A nanobody against the Rof antiterminator of Alkalimonas

A threonine on one strand of the target lay against the CDR3 loop of the starting nanobody, hydrogen bonded to its backbone. The target was the transcriptional antiterminator Rof from Alkalimonas, or possibly one domain of it. All structures and effects on binding described here were predicted by computer, and none was measured in the laboratory.

Target sequence: MIIDCDQHDWVEIFCLRRQLLLLNLLDGTALTVRATDTRNTVEQEYLLCETASGERAIPMLAIASIQPLHDCGQTDGEAIQLKLQEAPK

Starting nanobody: EVQLVESGGGLVQPGGSLRLSCTTSTSLSRFVQTGWYRQAPGKQRELVASIASDGNTFYADSMKGRFTISRDNARNTVFLEMNNLTTEDTAVYYCNAVEVRGLGEAERYWGQGTQVTVSS

That threonine was target T32. Around it, CDR3 touched target L20, L22, A30, V33 and L69, while CDR2 reached target S65 and Q81. Positions are numbered sequentially along each chain, without an antibody numbering scheme. Every mutation was made in the binder, and each variant was compared with the reference, the best design up to that point.

Variant 1. F to L at position 58, in CDR2, was predicted to stabilize the complex and became the reference. The phenylalanine had rested on target S65 and Q81, whereas the leucine touched only Q81. Elsewhere, binder A106 met target L31 and binder Y37 left target G28. The smaller side chain may have let the nanobody settle more comfortably.

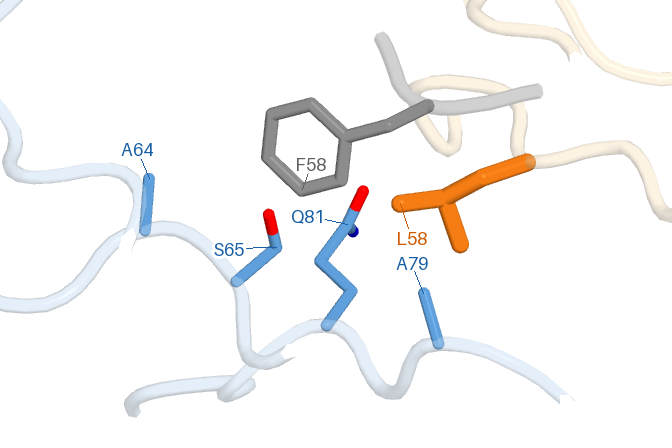
F to L at position 58 beside target A64, S65, A79 and Q81, with the old side chain gray, the new one orange and target residues blue. Dashes in these pictures mark polar contacts in a single prediction; the text follows the consensus of the predictions, so the two can differ.

Variant 2. V to I at position 100, in CDR3, scored below the reference. Valine had lain against target L22, T32 and L69, but isoleucine kept only L69. Binder G102 also lost its backbone hydrogen bond to target T32, and binder L103 left target V33 and T51. The extra carbon probably displaced the loop.

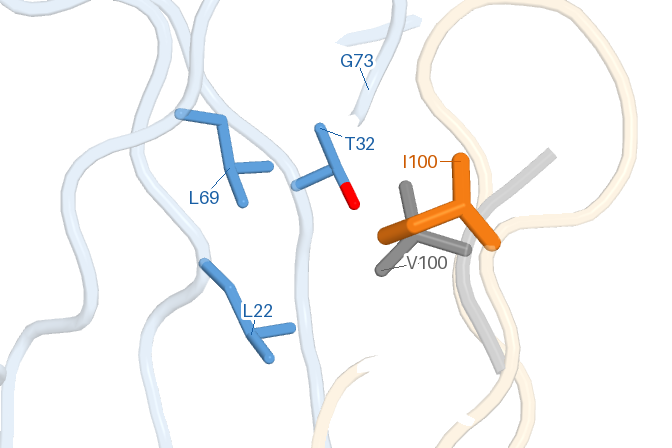
V to I at position 100, with target L22, T32, L69 and G73.

Variant 3. A to N at position 52, L to I at position 103 and R to I at position 108 were together computed to be favorable, and all were carried forward. In CDR2, binder N52 hydrogen bonded to target Q67 and the G77 backbone and rested on T75, where alanine had made little contact. Binder S53 gained a hydrogen bond to target T75, and binder L58 reached target A79 and I80. In CDR3, I103 kept only target L20, while I108 traded arginine's hydrogen bonds with target N24 and G28 for packing on T29 and A30. The credit could not be divided among the mutations.

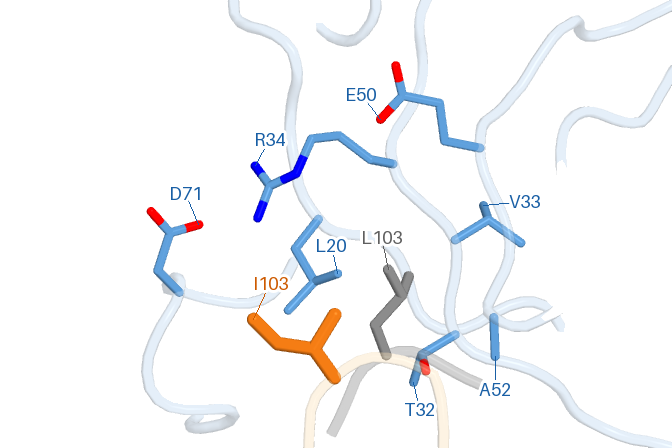
L to I at position 103, with target L20, T32, V33, R34, E50, A52 and D71.

Variant 4. G to A at position 104 left predicted stability about the same and was not kept. The glycine's backbone hydrogen bond to target T32 disappeared, but binder I103 formed one instead, which may have compensated. The alanine only brushed target T32 and A52.

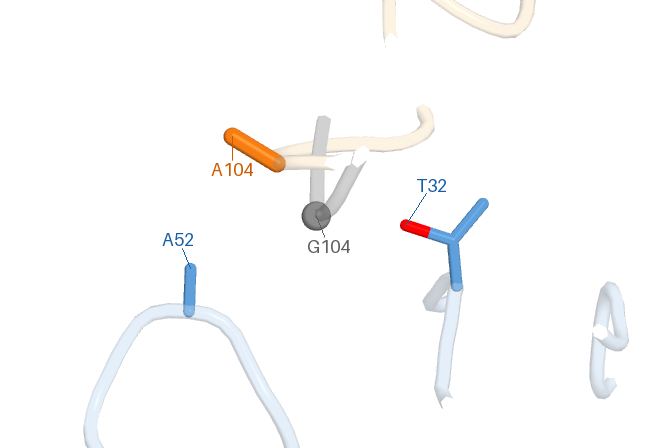
G to A at position 104, with target T32 and A52.

Variant 5. N to M at position 56, combined with V to T at position 100, was predicted to destabilize the complex. The methionine, in CDR2, kept contact with target E78 and added G77. The threonine replaced valine's packing on target T32 and L69 with a hydrogen bond to T32. Binder G104 lost its backbone bond to that residue, and binder A106 left target L31 while gaining a backbone bond to A30. Either mutation could have been responsible.

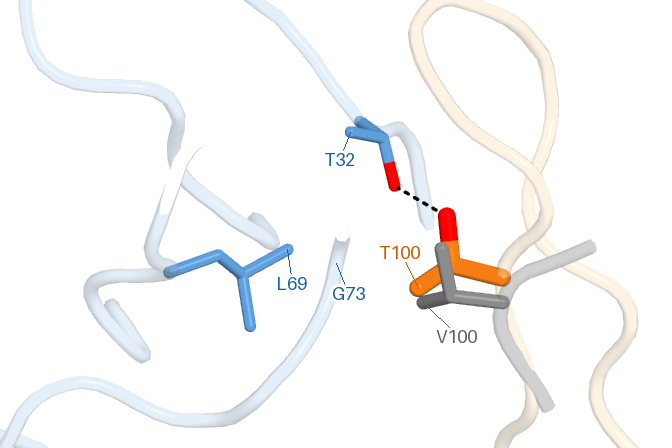
V to T at position 100, with target T32, L69 and G73.

Variant 6. V to I at position 98, E to D at position 105 and I to D at position 108 scored far below the reference. No reliable binding arrangement emerged. In the reference, binder V98 touched target L22, the E105 backbone bonded to target T32, and I108 covered target T29 and A30. Placing a charge against that last small patch was plausibly costly, although this was not tested alone.

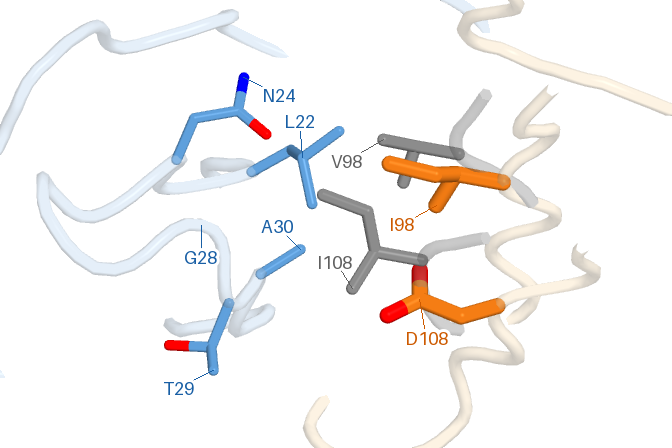
I to D at position 108 and V to I at position 98, with target L22, N24, G28, T29 and A30.

Variant 7. N to S at position 52 was computed to be unfavorable. Serine scarcely reached target Q67 and T75, and the asparagine's hydrogen bonds to Q67 and the G77 backbone vanished. Binder S53 also lost its bond to target T75. A hydroxyl on a shorter side chain apparently could not replace an amide that bridged strand and loop.

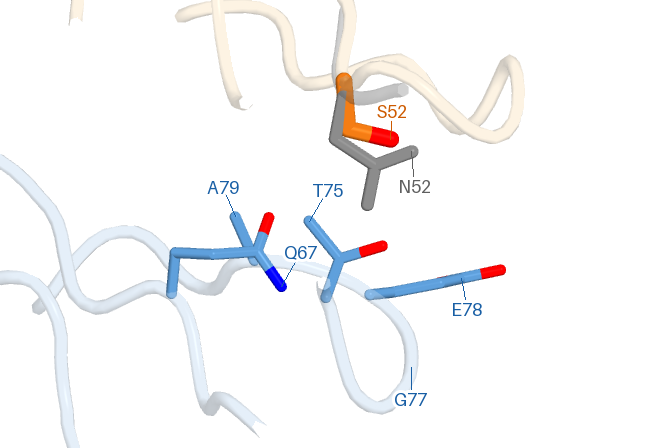
N to S at position 52, with target Q67, T75, G77, E78 and A79.

Variant 8. E to K at position 107 scored level with the reference, which stayed in place. Neither side chain made lasting contact with the target, which probably explains why this CDR3 position tolerated a reversal of charge.

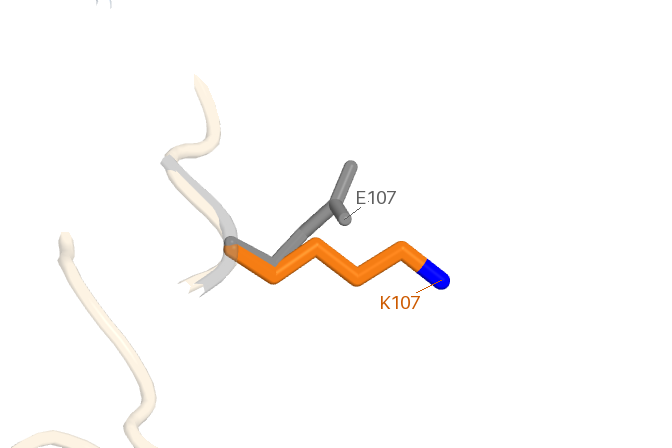
E to K at position 107, with no target residue near enough to be drawn.

Variant 9. S to G at position 53, in CDR2, was predicted to destabilize the complex. Serine had hydrogen bonded to target T75, which glycine hardly touched. Loss of the hydroxyl, perhaps together with greater loop flexibility, was the likely cost.

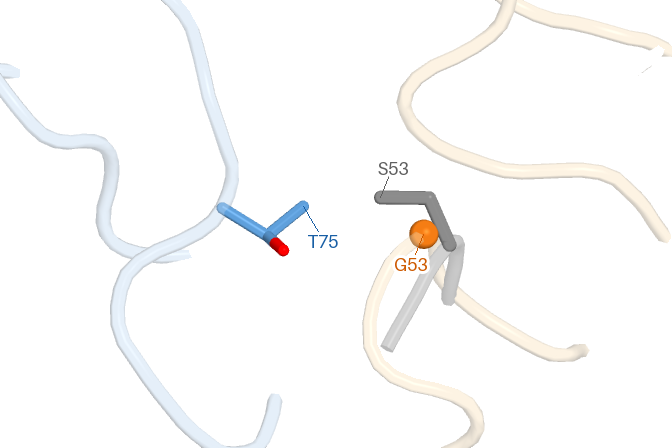
S to G at position 53, with target T75.

Variant 10. L to A at position 58 was computed to be strongly unfavorable. The leucine had spanned target A79, I80 and Q81, and without it the nanobody could not be placed with confidence. Since leucine had also outscored phenylalanine, this patch seemed to suit a hydrophobic side chain of intermediate size.

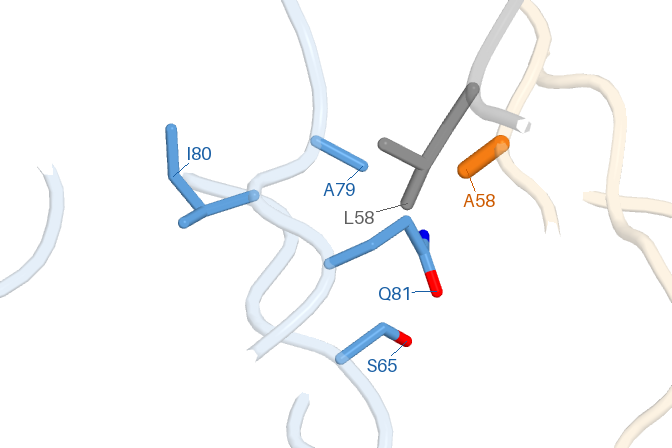
L to A at position 58, with target S65, A79, I80 and Q81.

Variant 11. A to L at position 106, in CDR3, scored far below the reference. Alanine had sat against target L31, whereas leucine lay on A30 and T32 instead. Binder W110, in the framework, lost its hydrogen bond to the target G28 backbone. New contacts appeared elsewhere, but the bulkier residue probably disturbed the seating of CDR3 along the strand.

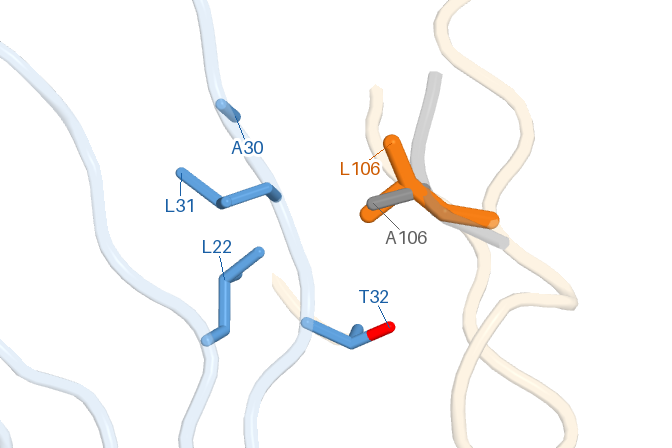
A to L at position 106, with target L22, A30, L31 and T32.

Variant 12. N to M at position 56 with A to T at position 106 was predicted to destabilize the complex greatly. Methionine touched target E78, as asparagine had. Threonine gave up alanine's contact with target L31 and hydrogen bonded to the side chain and backbone of T32. Meanwhile, binder L58 left target I80, and binder G104 and W110 lost their bonds to target T32 and G28, respectively. The losses lay in both halves of the interface and implicated neither mutation alone.

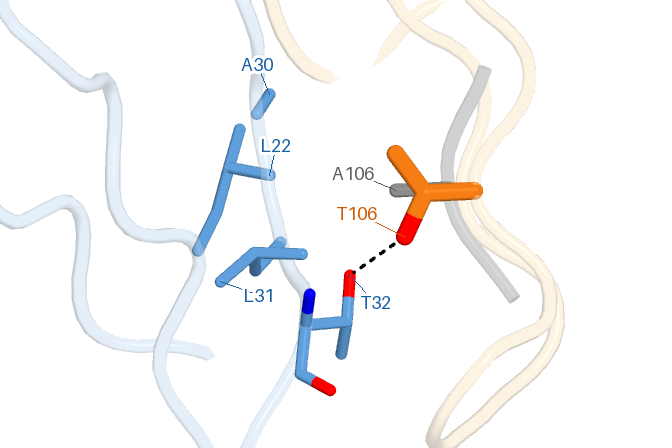
A to T at position 106, with target L22, A30, L31 and T32.

Variant 13. N to R at position 52 and I to Q at position 103 together scored far below the reference. The predicted placement was too uncertain to assign contacts. Arginine may have been too long for the space by target Q67, T75 and G77, and glutamine may have been too polar to replace isoleucine against target L20.

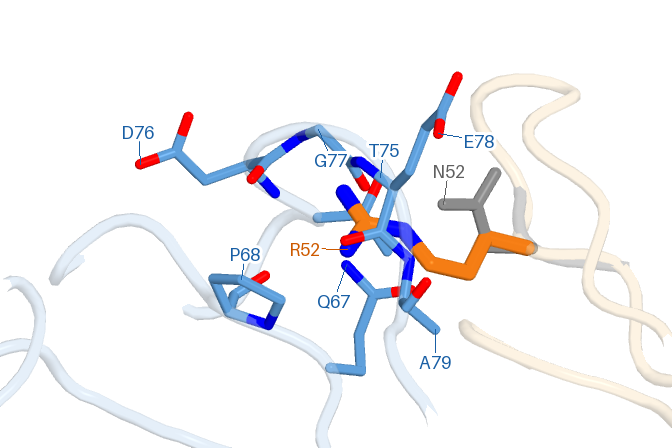
N to R at position 52, with the variant laid onto the earlier design's pose beside target Q67, P68, T75, D76, G77, E78 and A79.

Variant 14. V to T at position 100 with A to T at position 106 was predicted to stabilize the complex and became the reference. Both threonines hydrogen bonded to target T32, and binder T106 kept alanine's contact with target L31 while adding A30. Binder G104 lost its backbone bond, but binder I103 gained packing on target T32, V33 and A52. Each threonine had earlier appeared in a lower-scoring variant alongside methionine at position 56. Either that methionine had been harmful or the threonines worked only as a pair.

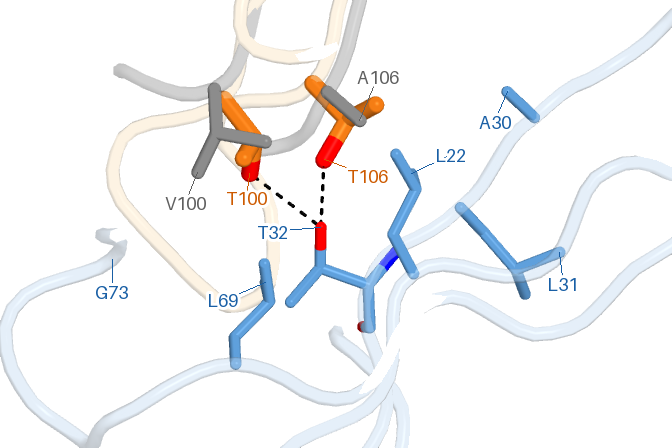
A to T at position 106 and V to T at position 100, with target L22, A30, L31, T32, L69 and G73.

Variant 15. L to V at position 58, T to N at position 100 and G to T at position 102 were computed to be highly unfavorable together. No dependable complex was modelled. Shortening binder L58 may have weakened packing on target A79, I80 and Q81, as in variant 10. However, the other mutations both lay beside target T32, where binder T100 had bonded and G102 had made only light contact.

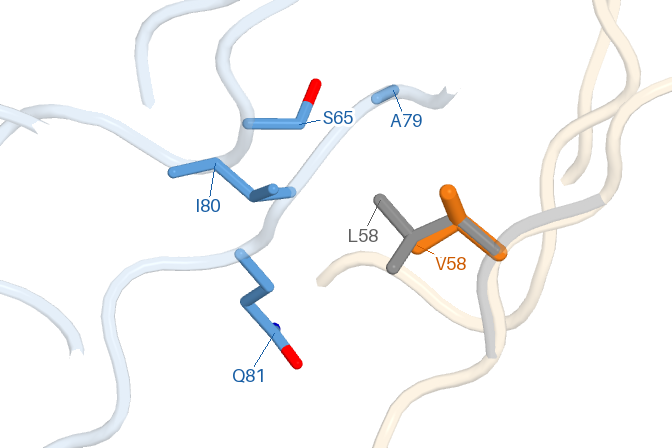
L to V at position 58, with the variant laid onto the earlier design's pose beside target S65, A79, I80 and Q81.

Variant 16. T to I at position 106 scored far below the reference. Isoleucine retained the packing on target A30 and L31 but could not hydrogen bond to T32. Binder I103 left target T32, binder L58 left target I80, and binder W110 lost its bond to target G28. Because alanine had been workable here without a hydroxyl, added bulk probably contributed alongside the lost bond.

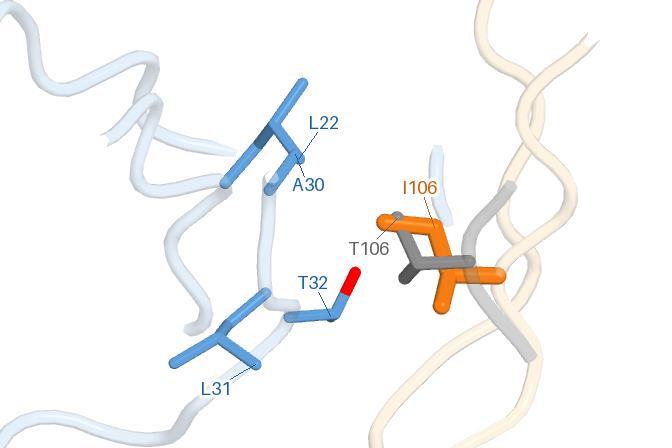
T to I at position 106, with target L22, A30, L31 and T32.

Variant 17. D to S at position 54, N to L at position 56 and T to P at position 106 were predicted to destabilize the complex severely. Serine preserved the aspartate's hydrogen bond to target T75, and leucine touched target G77 as well as E78. Proline lay on target L22, A30 and L31 but lacked threonine's bond to T32. Binder L58 left target A79 and I80, and binder I103 left target L20. Proline may have distorted CDR3, though its effect was not isolated.

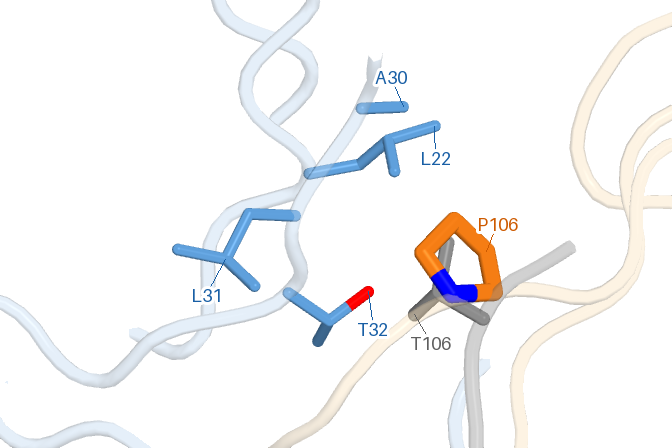
T to P at position 106, with target L22, A30, L31 and T32.

Variant 18. S to H at position 53 with T to Q at position 100 was computed to be unfavorable. Histidine only grazed target T75, as serine did in this reference. Glutamine gave up the hydrogen bond to target T32 and extended to L69 and the G73 backbone, while binder I108 left target T29. The longer side chain may have overshot T32, but a cost from histidine could not be excluded.

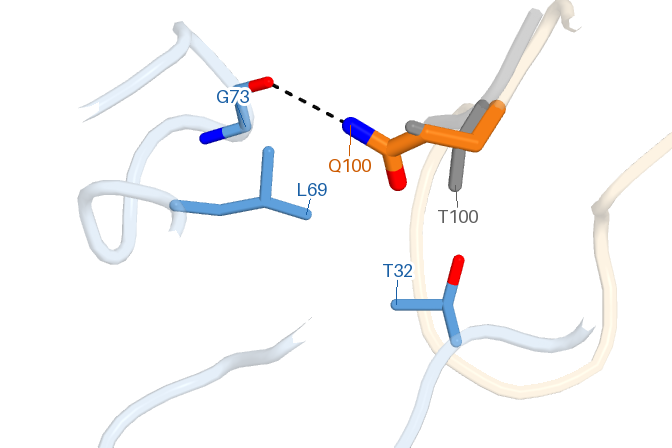
T to Q at position 100, with target T32, L69 and G73.

Variant 14 was the best design overall. It carried N52, L58, T100, I103, T106 and I108, scored far above the starting nanobody and had a confidently predicted interface.

Final nanobody: EVQLVESGGGLVQPGGSLRLSCTTSTSLSRFVQTGWYRQAPGKQRELVASINSDGNTLYADSMKGRFTISRDNARNTVFLEMNNLTTEDTAVYYCNAVETRGIGETEIYWGQGTQVTVSS

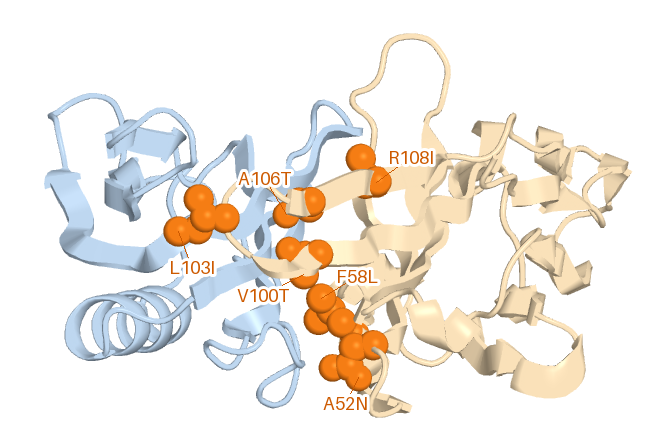
The whole final complex, with the target pale blue, the binder pale orange and side chains that differ from the start shown as orange spheres.

Along the strand bearing target T32, the predictions favored compact side chains. Threonines at binder positions 100 and 106, introduced together, hydrogen bonded to it. Hydrophobic residues surrounded them, with binder V98 on target L22, I103 on the patch around target L20 and V33, and I108 on target T29 and A30.

In CDR2, the predictions favored asparagine at position 52 to link target Q67 and G77, serine over glycine at position 53, and leucine at position 58 to cover target A79, I80 and Q81. Binder Q33 and W110 hydrogen bonded to target N24 and G28, respectively, and binder D61 formed a salt bridge with target K83, though none of these was varied. Position 104 tolerated alanine, and position 107 tolerated either charge.

The clearest changes to avoid, by these predictions, were leucine or isoleucine at position 106, isoleucine at 100, serine at 52 and alanine at 58. Larger hydrophobic residues at position 56 and aspartate at 108 appeared only in unfavorable combinations, so the evidence against them was weaker.